# Fitting a nanobody to a Pseudomonas transcriptional regulator

A phenylalanine on one of the target's helices marks this site, with an isoleucine and a histidine nearby and a group of acidic side chains further along. The target is a transcriptional regulator from Pseudomonas, possibly a single domain of it, and the binder is a 112-residue nanobody.

Target sequence: MNGDDSPIEFRDREHISLFLSGSLEGGSIDDAAEAFGVVIRAYGVDKMARESRLSVEHLARSFGDRGDPDLSTVLAVMKVLDILLTTRVKDEREDD

Starting nanobody: EVQLVESGGGLVQAGGSLRLSCVASGITISGKAMAWYRQPPGNERDWVATILRRFAVYADSVKGRFTVSRDNAKNTLYLQMNSLEPEDTATYYCWDDRNRIWGQGTLVTVSS

Folding the sequences together gives this model.
């Protein structure tokens, strides 16, 4: 469905990864839920549900308003997107 | 009622600058992913930029020239457009992705 229902677009997985990384740096669960919600809508909610083997309802609860996704749900979504979860040590200046 | 209202459009010469505003009412934009789109005359709506909090991603055609920002106290989203080109001529819309709400649009015309 195009026209009336134009989700935010990403050009490729690198673009998605950049958006998620930047949006998550604040450390807020609300920001994480919002950011993944954007990406899931751009990917296609039905397609994500099918490929992650999660229900549309589970995705909506996890990544919607006041969502609190568990780690297994986040990792399942990231696996479909073919994006790795990694960690880095904070720069001491960033903690200011 | 939830509304997004764009303003700031107008006629500007190539190389010029313009700042668009999108004022939200009935919802708070803080913590929500917001986007700018544009629709050139006779063409489809094209994505321009997305912002969540202070982090923004941009379409390649506008990167380096356009900047999205927001003022949560005024519940307002901004698009600063610099180094405008005739191909930037379009009606510009803001978009609330979660609630799926479009603004009414504001027309930008860039003359050579």
């Amino acid at each position: 469905m195009n026209g009336d229902d134009s989700p935010i677009e990403f050009r490729d997985r690198e673009h998605i990864s950049l958006f998620l990384s930047g949006s998550l740096e604040g450390g807020s669960i609300d920001d994480a839920a919002e950011a993944f919600g954007v990406v899931i809508r751009a990917y296609g909610v039905d397609k994500m549900a099918r490929e992650s083997r999660l229900s549309v309802e589970h995705l909506a609860r996890s990544f919607g308003d006041r969502g609190d996704p568990d780690l297994s749900t986040v990792l399942a979504v990231m696996k479909v997107l073919d994006i790795l979860l990694t960690t880095r040590v904070k720069d001491e200046r960033e903690d200011d | 009622e939830v509304q997004l209202v764009e303003s700031g459009g107008g006629l500007v010469q190539a190389g010029g600058s313009l700042r668009l505003s999108c004022v939200a009412s009935g919802i708070t934009i803080s913590g929500k992913a917001m986007a700018w789109y544009r629709q050139p005359p006779g063409n489809e709506r094209d994505w321009v930029a997305t912002i969540l909090r202070r982090f923004a991603v941009y379409a390649d055609s506008v990167k380096g020239r356009f900047t999205v920002s927001r003022d949560n106290a005024k519940n307002t989203l901004y698009l600063q457009m610099n180094s405008l080109e005739p191909e930037d001529t379009a009606t510009y819309y803001c978009w609330d992705d979660r609630n799926r709400i479009w603004g009414q649009g504001t027309l930008v015309t860039v003359s050579s």

All structures and binding effects here are computed, not measured, and may be mistaken. Residues are numbered sequentially along each chain, without an antibody numbering scheme.

At the start, the binder's CDR2 loop lies over target F19, while its CDR3 reaches target I8 and forms salt bridges with E34, R41 and D65. Each mutant is made from the best design so far, called the baseline, and compared with it.

## 1. K32W/R98E/R100A

Predicted affinity after K32W/R98E/R100A stands below that of the baseline. In CDR1, K32 only grazes target E34, whereas W32 packs against E34, G64 and D65. In CDR3, A100 removes a positive charge near target R41, but E98 gives up the arginine's salt bridges to target E34 and D65, and the pose shifts. Reversing a charge beside two acids plausibly outweighs any gain, though the three effects cannot be separated.

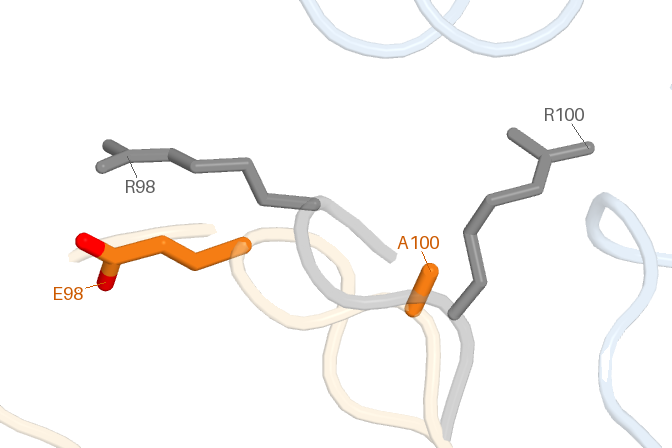
R98E and R100A, with the old binder laid onto the new pose, old side chains gray and new ones orange; target residues, blue in these close-ups, are too distant to appear. The close-ups each come from a single predicted structure, whose polar contacts are dashed; the discussion ignores those that don't recur across predictions.

## 2. W95I

Should W95I be adopted, the target is expected to be held more weakly. The CDR3 tryptophan packs against target I8, while isoleucine only brushes S6. The binder shifts, and its T50 also leaves I8. A broad ring seems to offer reach that the smaller side chain lacks.

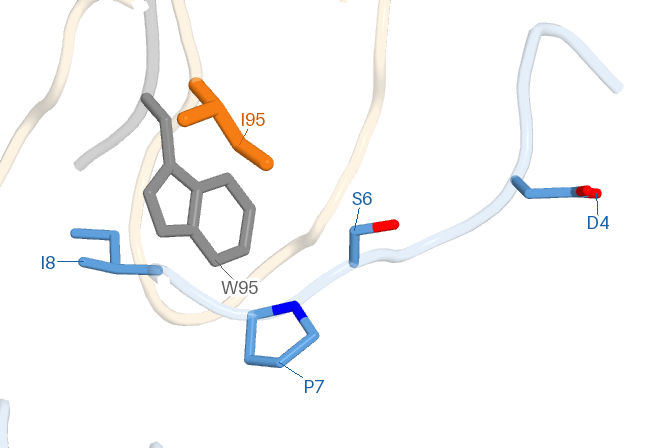
W95I beside target residues S6, P7 and I8.

## 3. L52F

The modelled grip of the L52F mutant on the target loosens sharply. In CDR2, L52 nestles among target F19, S23, E34 and A35. With phenylalanine there, no reliable binding pose emerges. Both residues are hydrophobic, so the likely problem is fitting a larger, rigid ring into this space.

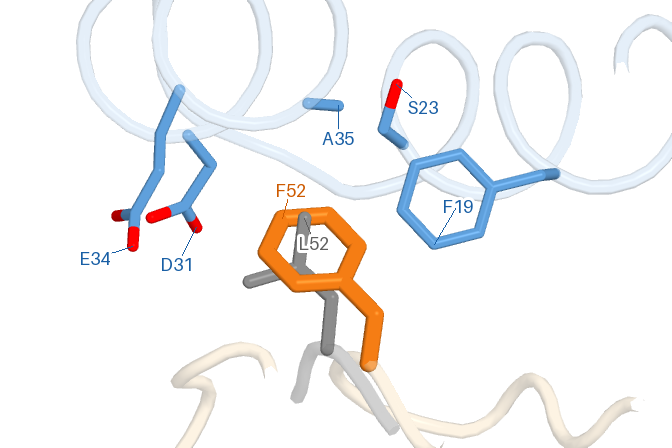
L52F among target residues F19, S23, E34 and A35.

## 4. Y58L/W95Y/R98E

Here Y58L/W95Y/R98E lowers predicted binding. Binder Y58, in CDR2, has only a marginal contact with target H15 to lose. However, W95 packs on target I8 and R98 pairs with E34 and D65, and none of the three replacements finds a stable partner. The pose also shifts, breaking the hydrogen bond from binder A33 to target E34. The two CDR3 losses are the likelier causes.

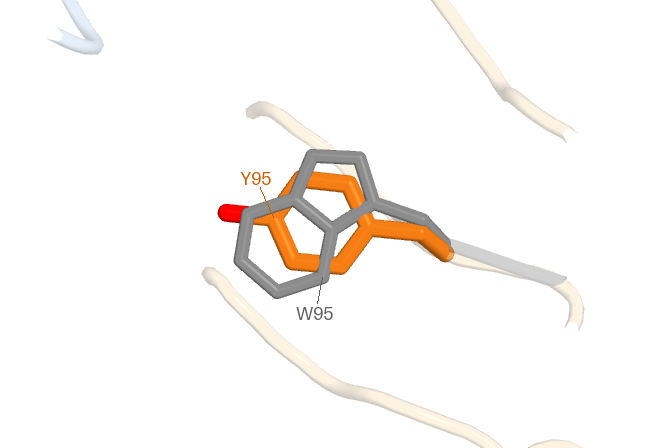
W95Y, with the old binder laid onto the new pose and no target residue near enough to draw.

## 5. Y58F

Incorporating Y58F is predicted to leave affinity about the same. With or without its hydroxyl, the ring lies at the edge of the interface and just skims target H15. The hydroxyl appears to contribute little, and the baseline keeps Y58.

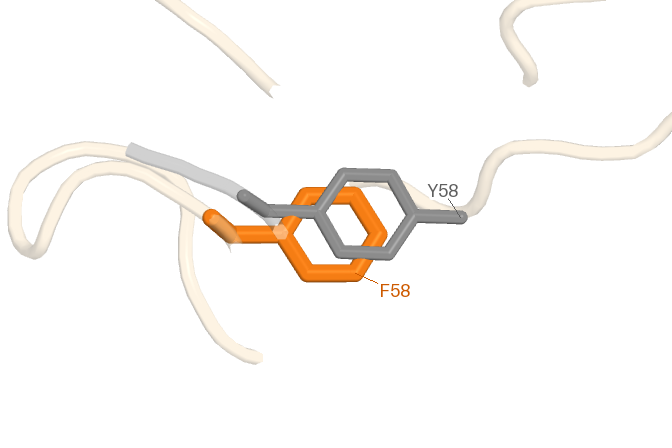
Y58F, with no target residue close enough to be shown.

## 6. A33H/V57G/R100N

If the binder takes on A33H/V57G/R100N, its predicted engagement with the target is severely impaired. In the baseline, A33 of CDR1 packs against target E34 and hydrogen-bonds to it through the backbone, V57 of CDR2 covers target H15, L18 and F19, and R100 sits near target R41. The mutant has no dependable pose. Histidine may crowd a close approach, and glycine removes hydrophobic surface, perhaps swamping any relief of charge repulsion from N100.

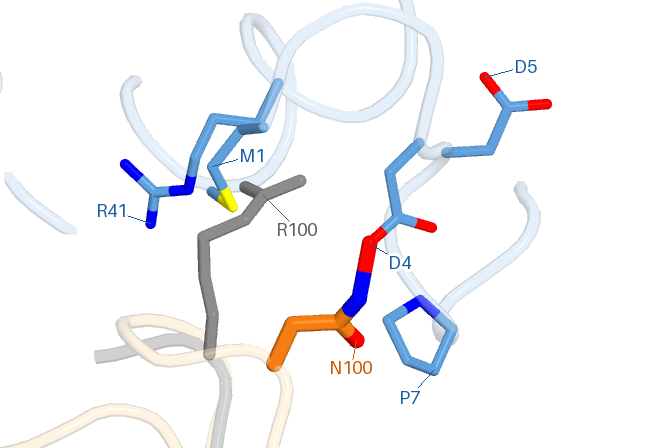
R100N near target residues D4, D5, P7 and R41.

## 7. L52V

Computed affinity after L52V falls short of the baseline's. Valine keeps the contacts with target F19 and E34 but no longer reaches S23 or A35. Together with the phenylalanine result, this suggests a space that suits leucine's size and shape, with a penalty for going either smaller or larger.

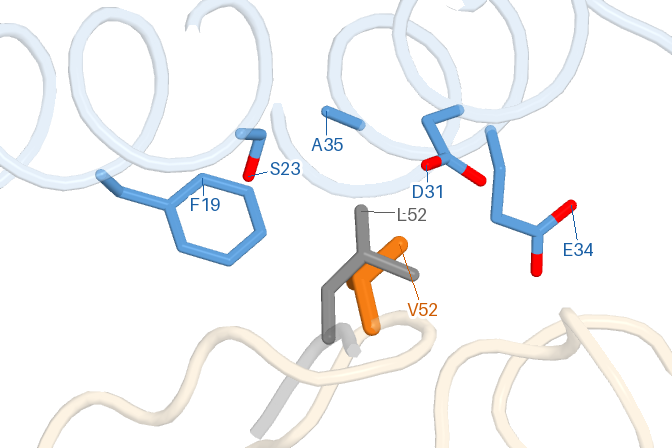
L52V with target residues F19, S23, E34 and A35.

## 8. F55Y/D97S/R98S

Should F55Y/D97S/R98S be adopted, the predicted hold on the target becomes far weaker. In the baseline, F55 of CDR2 rests on target L18, F19 and G22. Binder D97 packs against target I8, hydrogen-bonds to its backbone and pairs with R41, while R98 pairs with target E34 and D65. No convincing pose is found for the mutant. Uncharged serines cannot replace those salt bridges, which may explain the loss; the tyrosine's own effect is not isolated.

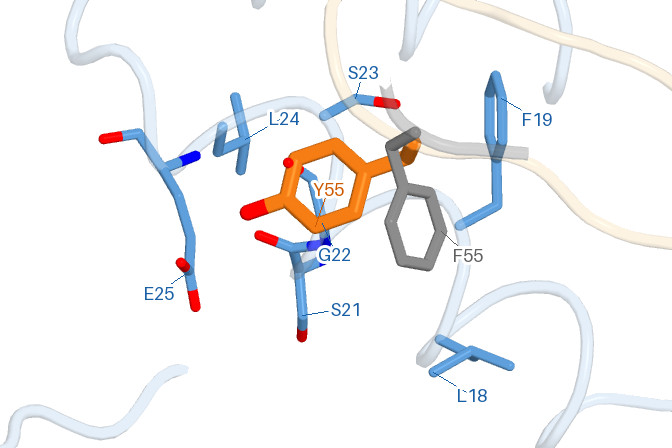
F55Y laid onto the baseline pose, near target residues L18, F19, G22 and S23.

## 9. L52I/F55E/D97A

The predicted grip of the L52I/F55E/D97A mutant loosens greatly, and its placement on the target becomes uncertain. Isoleucine changes the branching at binder position 52, glutamate puts a charge where F55 meets the nonpolar target residues L18 and F19, and alanine removes D97's means of pairing with target R41. Any of these could contribute.

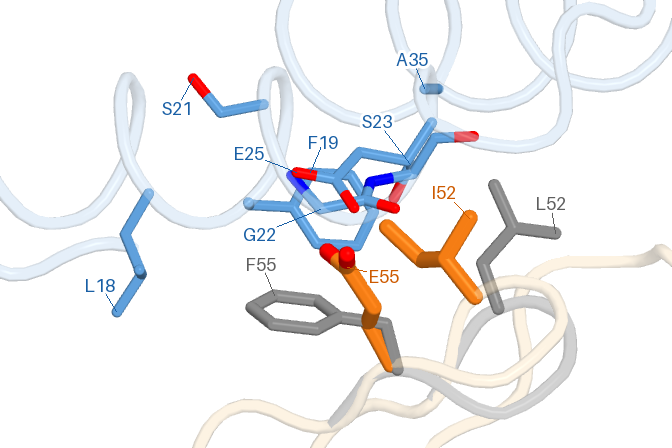
L52I and F55E laid onto the baseline pose, beside target residues L18, F19, G22 and A35.

## 10. V57L

Here V57L raises predicted binding. Valine touches target H15, L18 and F19; leucine keeps H15 and F19 and trades L18 for F10. The extra carbon probably lets a nonpolar side chain reach further into this aromatic patch. V57L is carried forward into the new baseline.

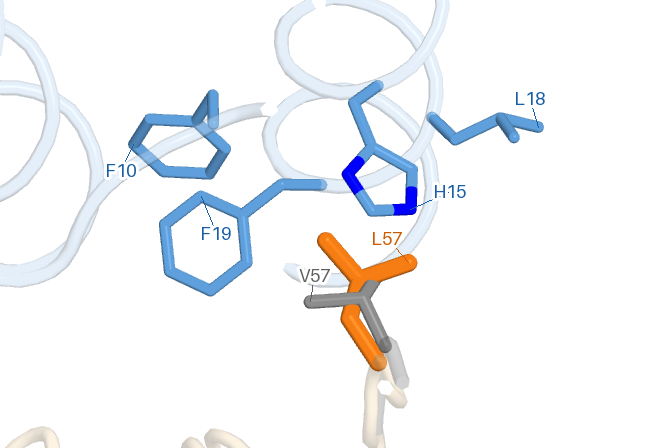
V57L against target residues F10, H15, L18 and F19.

## 11. F55Y/A56T/N99G

Incorporating F55Y/A56T/N99G is expected to boost affinity. The pose shifts, and the ring at binder position 55 moves from target L18, F19 and G22 to G26, G27 and D31, with a backbone hydrogen bond to D31. Glycines have no side chain, so a flat ring can lie close against them. Binder positions 56 and 99 make no lasting target contact before or after, though they may affect the shapes of CDR2 and CDR3.

In the new arrangement, binder A35 and T50 leave target I8, and framework residue W47 gains contact with target F19. Binder L52 now packs on target D31, E34 and A35, and L57 on F19, G22 and S23.

F55Y also appears in mutant 8, but here it has L57 nearby and the CDR3 charges intact, so context probably matters. No single substitution can take the credit, and all three join V57L in the baseline.

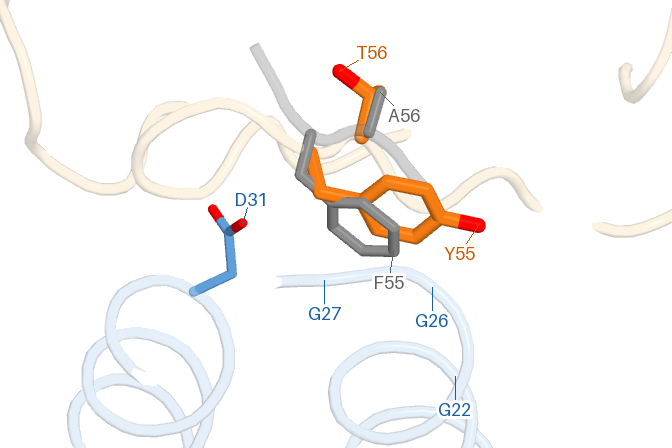
F55Y and A56T, with the old binder laid onto the new pose, near target residues G22, G26, G27 and D31.

## 12. R53W

If the binder takes on R53W, its modelled engagement is badly impaired. In this baseline, R53 of CDR2 packs on target D30, makes a backbone hydrogen bond with D31 and forms a salt bridge with D65. The tryptophan mutant yields no trustworthy pose. A bulky, neutral ring is probably a poor substitute for a flexible positive side chain among these acids.

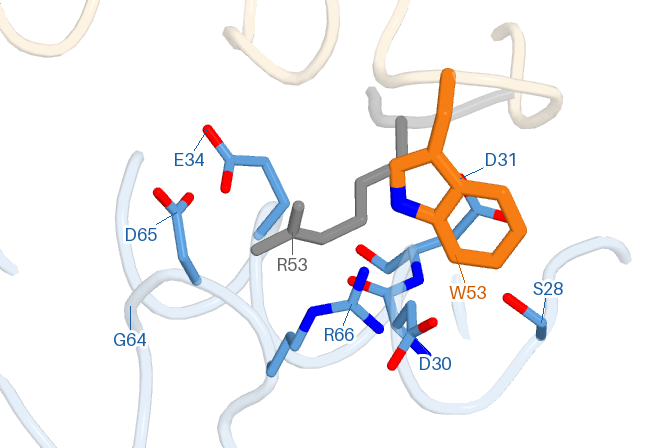
R53W laid onto the baseline pose, among target residues D30, D31, E34 and D65.

## 13. L57K

Predicted affinity after L57K stands far below that of the baseline. Leucine packs on target F19, G22 and S23, whereas lysine scarcely reaches H15. The pose shifts, and binder W47 loses target H15 and F19 as well. Valine and leucine both pack here, so lysine's charge is the likely obstacle on this largely nonpolar surface.

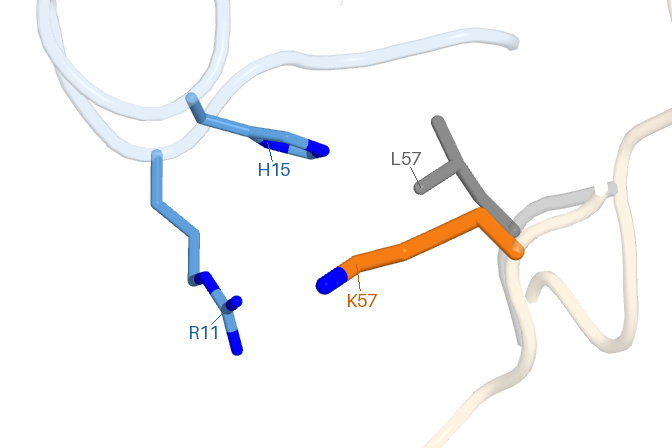
L57K, with the old binder laid onto the new pose, near target residues R11 and H15.

## 14. G31Y/R54F/D97Y

Should G31Y/R54F/D97Y be adopted, the target is predicted to be held much more weakly. In CDR1, G31 grazes target E34, and Y31 finds no stable contact. In CDR2, R54 hydrogen-bonds to target S28 and, through backbone, to D31, while F54 only packs on G26.

Binder Y97 keeps the aspartate's contact with target V38, adds F10 and F19, and replaces the R41 salt bridge with a backbone hydrogen bond. As the pose shifts, binder A33 loses target E34. The added aromatic packing apparently fails to repay the lost polar pairings.

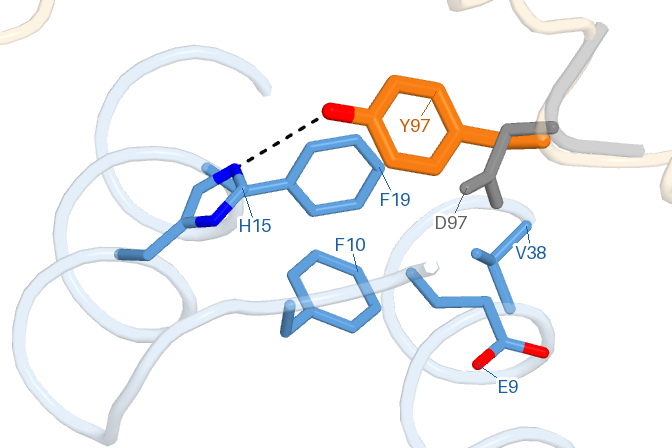
D97Y, with the old binder laid onto the new pose, beside target residues F10, H15, F19 and V38.

## 15. L52K/Y55S/R100K

The computed grip of the L52K/Y55S/R100K mutant loosens markedly, and no credible pose remains. Binder L52 lies beside target D31 and E34, which might seem to invite lysine, but its role is packing, including against A35. Serine removes the ring lying on target G26 and G27, while K100 retains the positive charge near target R41. Lost CDR2 packing is the most plausible explanation.

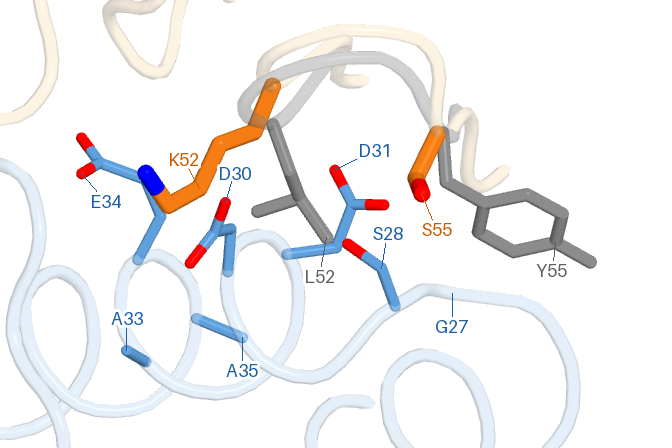
L52K and Y55S laid onto the baseline pose, near target residues G27, D31, E34 and A35.

## 16. T50V/L52F/D97L

Here T50V/L52F/D97L lowers predicted binding steeply, leaving the pose unresolved. Valine is similar in size to T50, the CDR2 residue on target F19. Phenylalanine at binder position 52 repeats a substitution that is unfavorable alone in the starting design. Leucine at 97 might suit target V38, but cannot form the salt bridge with R41. The latter two changes are the stronger suspects.

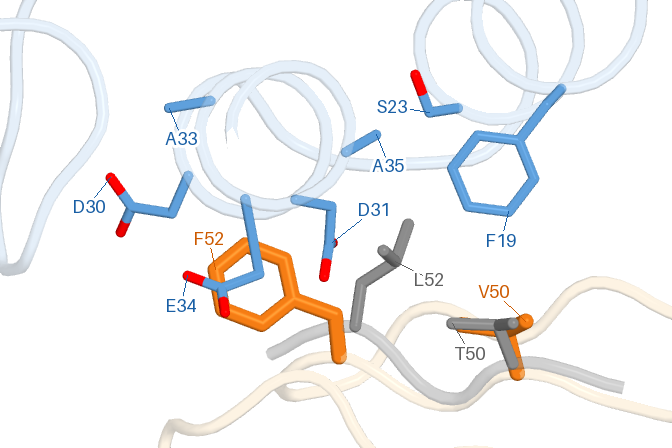
L52F and T50V laid onto the baseline pose, with target residues F19, D31, E34 and A35.

## What the target wants

The best design overall is mutant 11, which carries F55Y/A56T/V57L/N99G. It is predicted to bind far better than the starting nanobody, with a confidently modelled interface.

Final nanobody: EVQLVESGGGLVQAGGSLRLSCVASGITISGKAMAWYRQPPGNERDWVATILRRYTLYADSVKGRFTVSRDNAKNTLYLQMNSLEPEDTATYYCWDDRGRIWGQGTLVTVSS

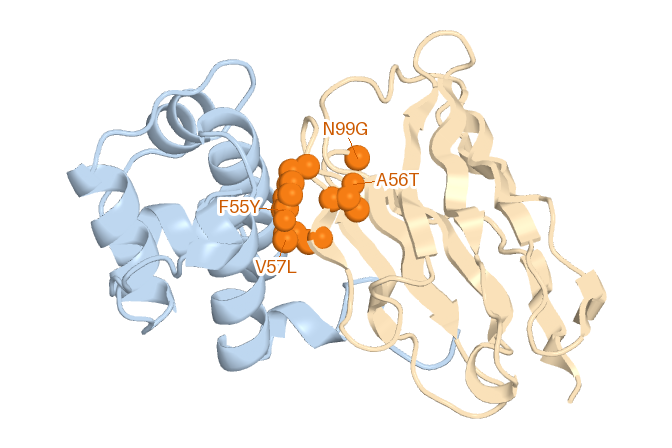
The final complex, with the target pale blue, the binder pale orange and the side chains that differ from the start as orange spheres.

The predictions favor uncharged packing around target F19, supplied by binder W47, T50 and L57, with leucine preferred to valine or lysine at 57. They favor leucine at binder position 52, where both a smaller and a larger side chain do worse. A ring at 55 also appears useful, ending as tyrosine against target G26 and G27. Tryptophan at 95, which finally rests on target P7, is worth keeping, as is the small A33 against target E34.

Around this packing, the models favor matched charges: binder R53 with target D65, R98 with E34 and D65, and D97 with R41. Binder R54 adds hydrogen bonds to target S28 and D31. Every mutant replacing D97 or R98 fares worse, although each also carries other substitutions.

The predictions argue against putting charge on the F19 patch, resizing position 52, or trading salt bridges for hydrophobic bulk. Judge each substitution in its current setting, because a shift in pose can give the same residue different partners.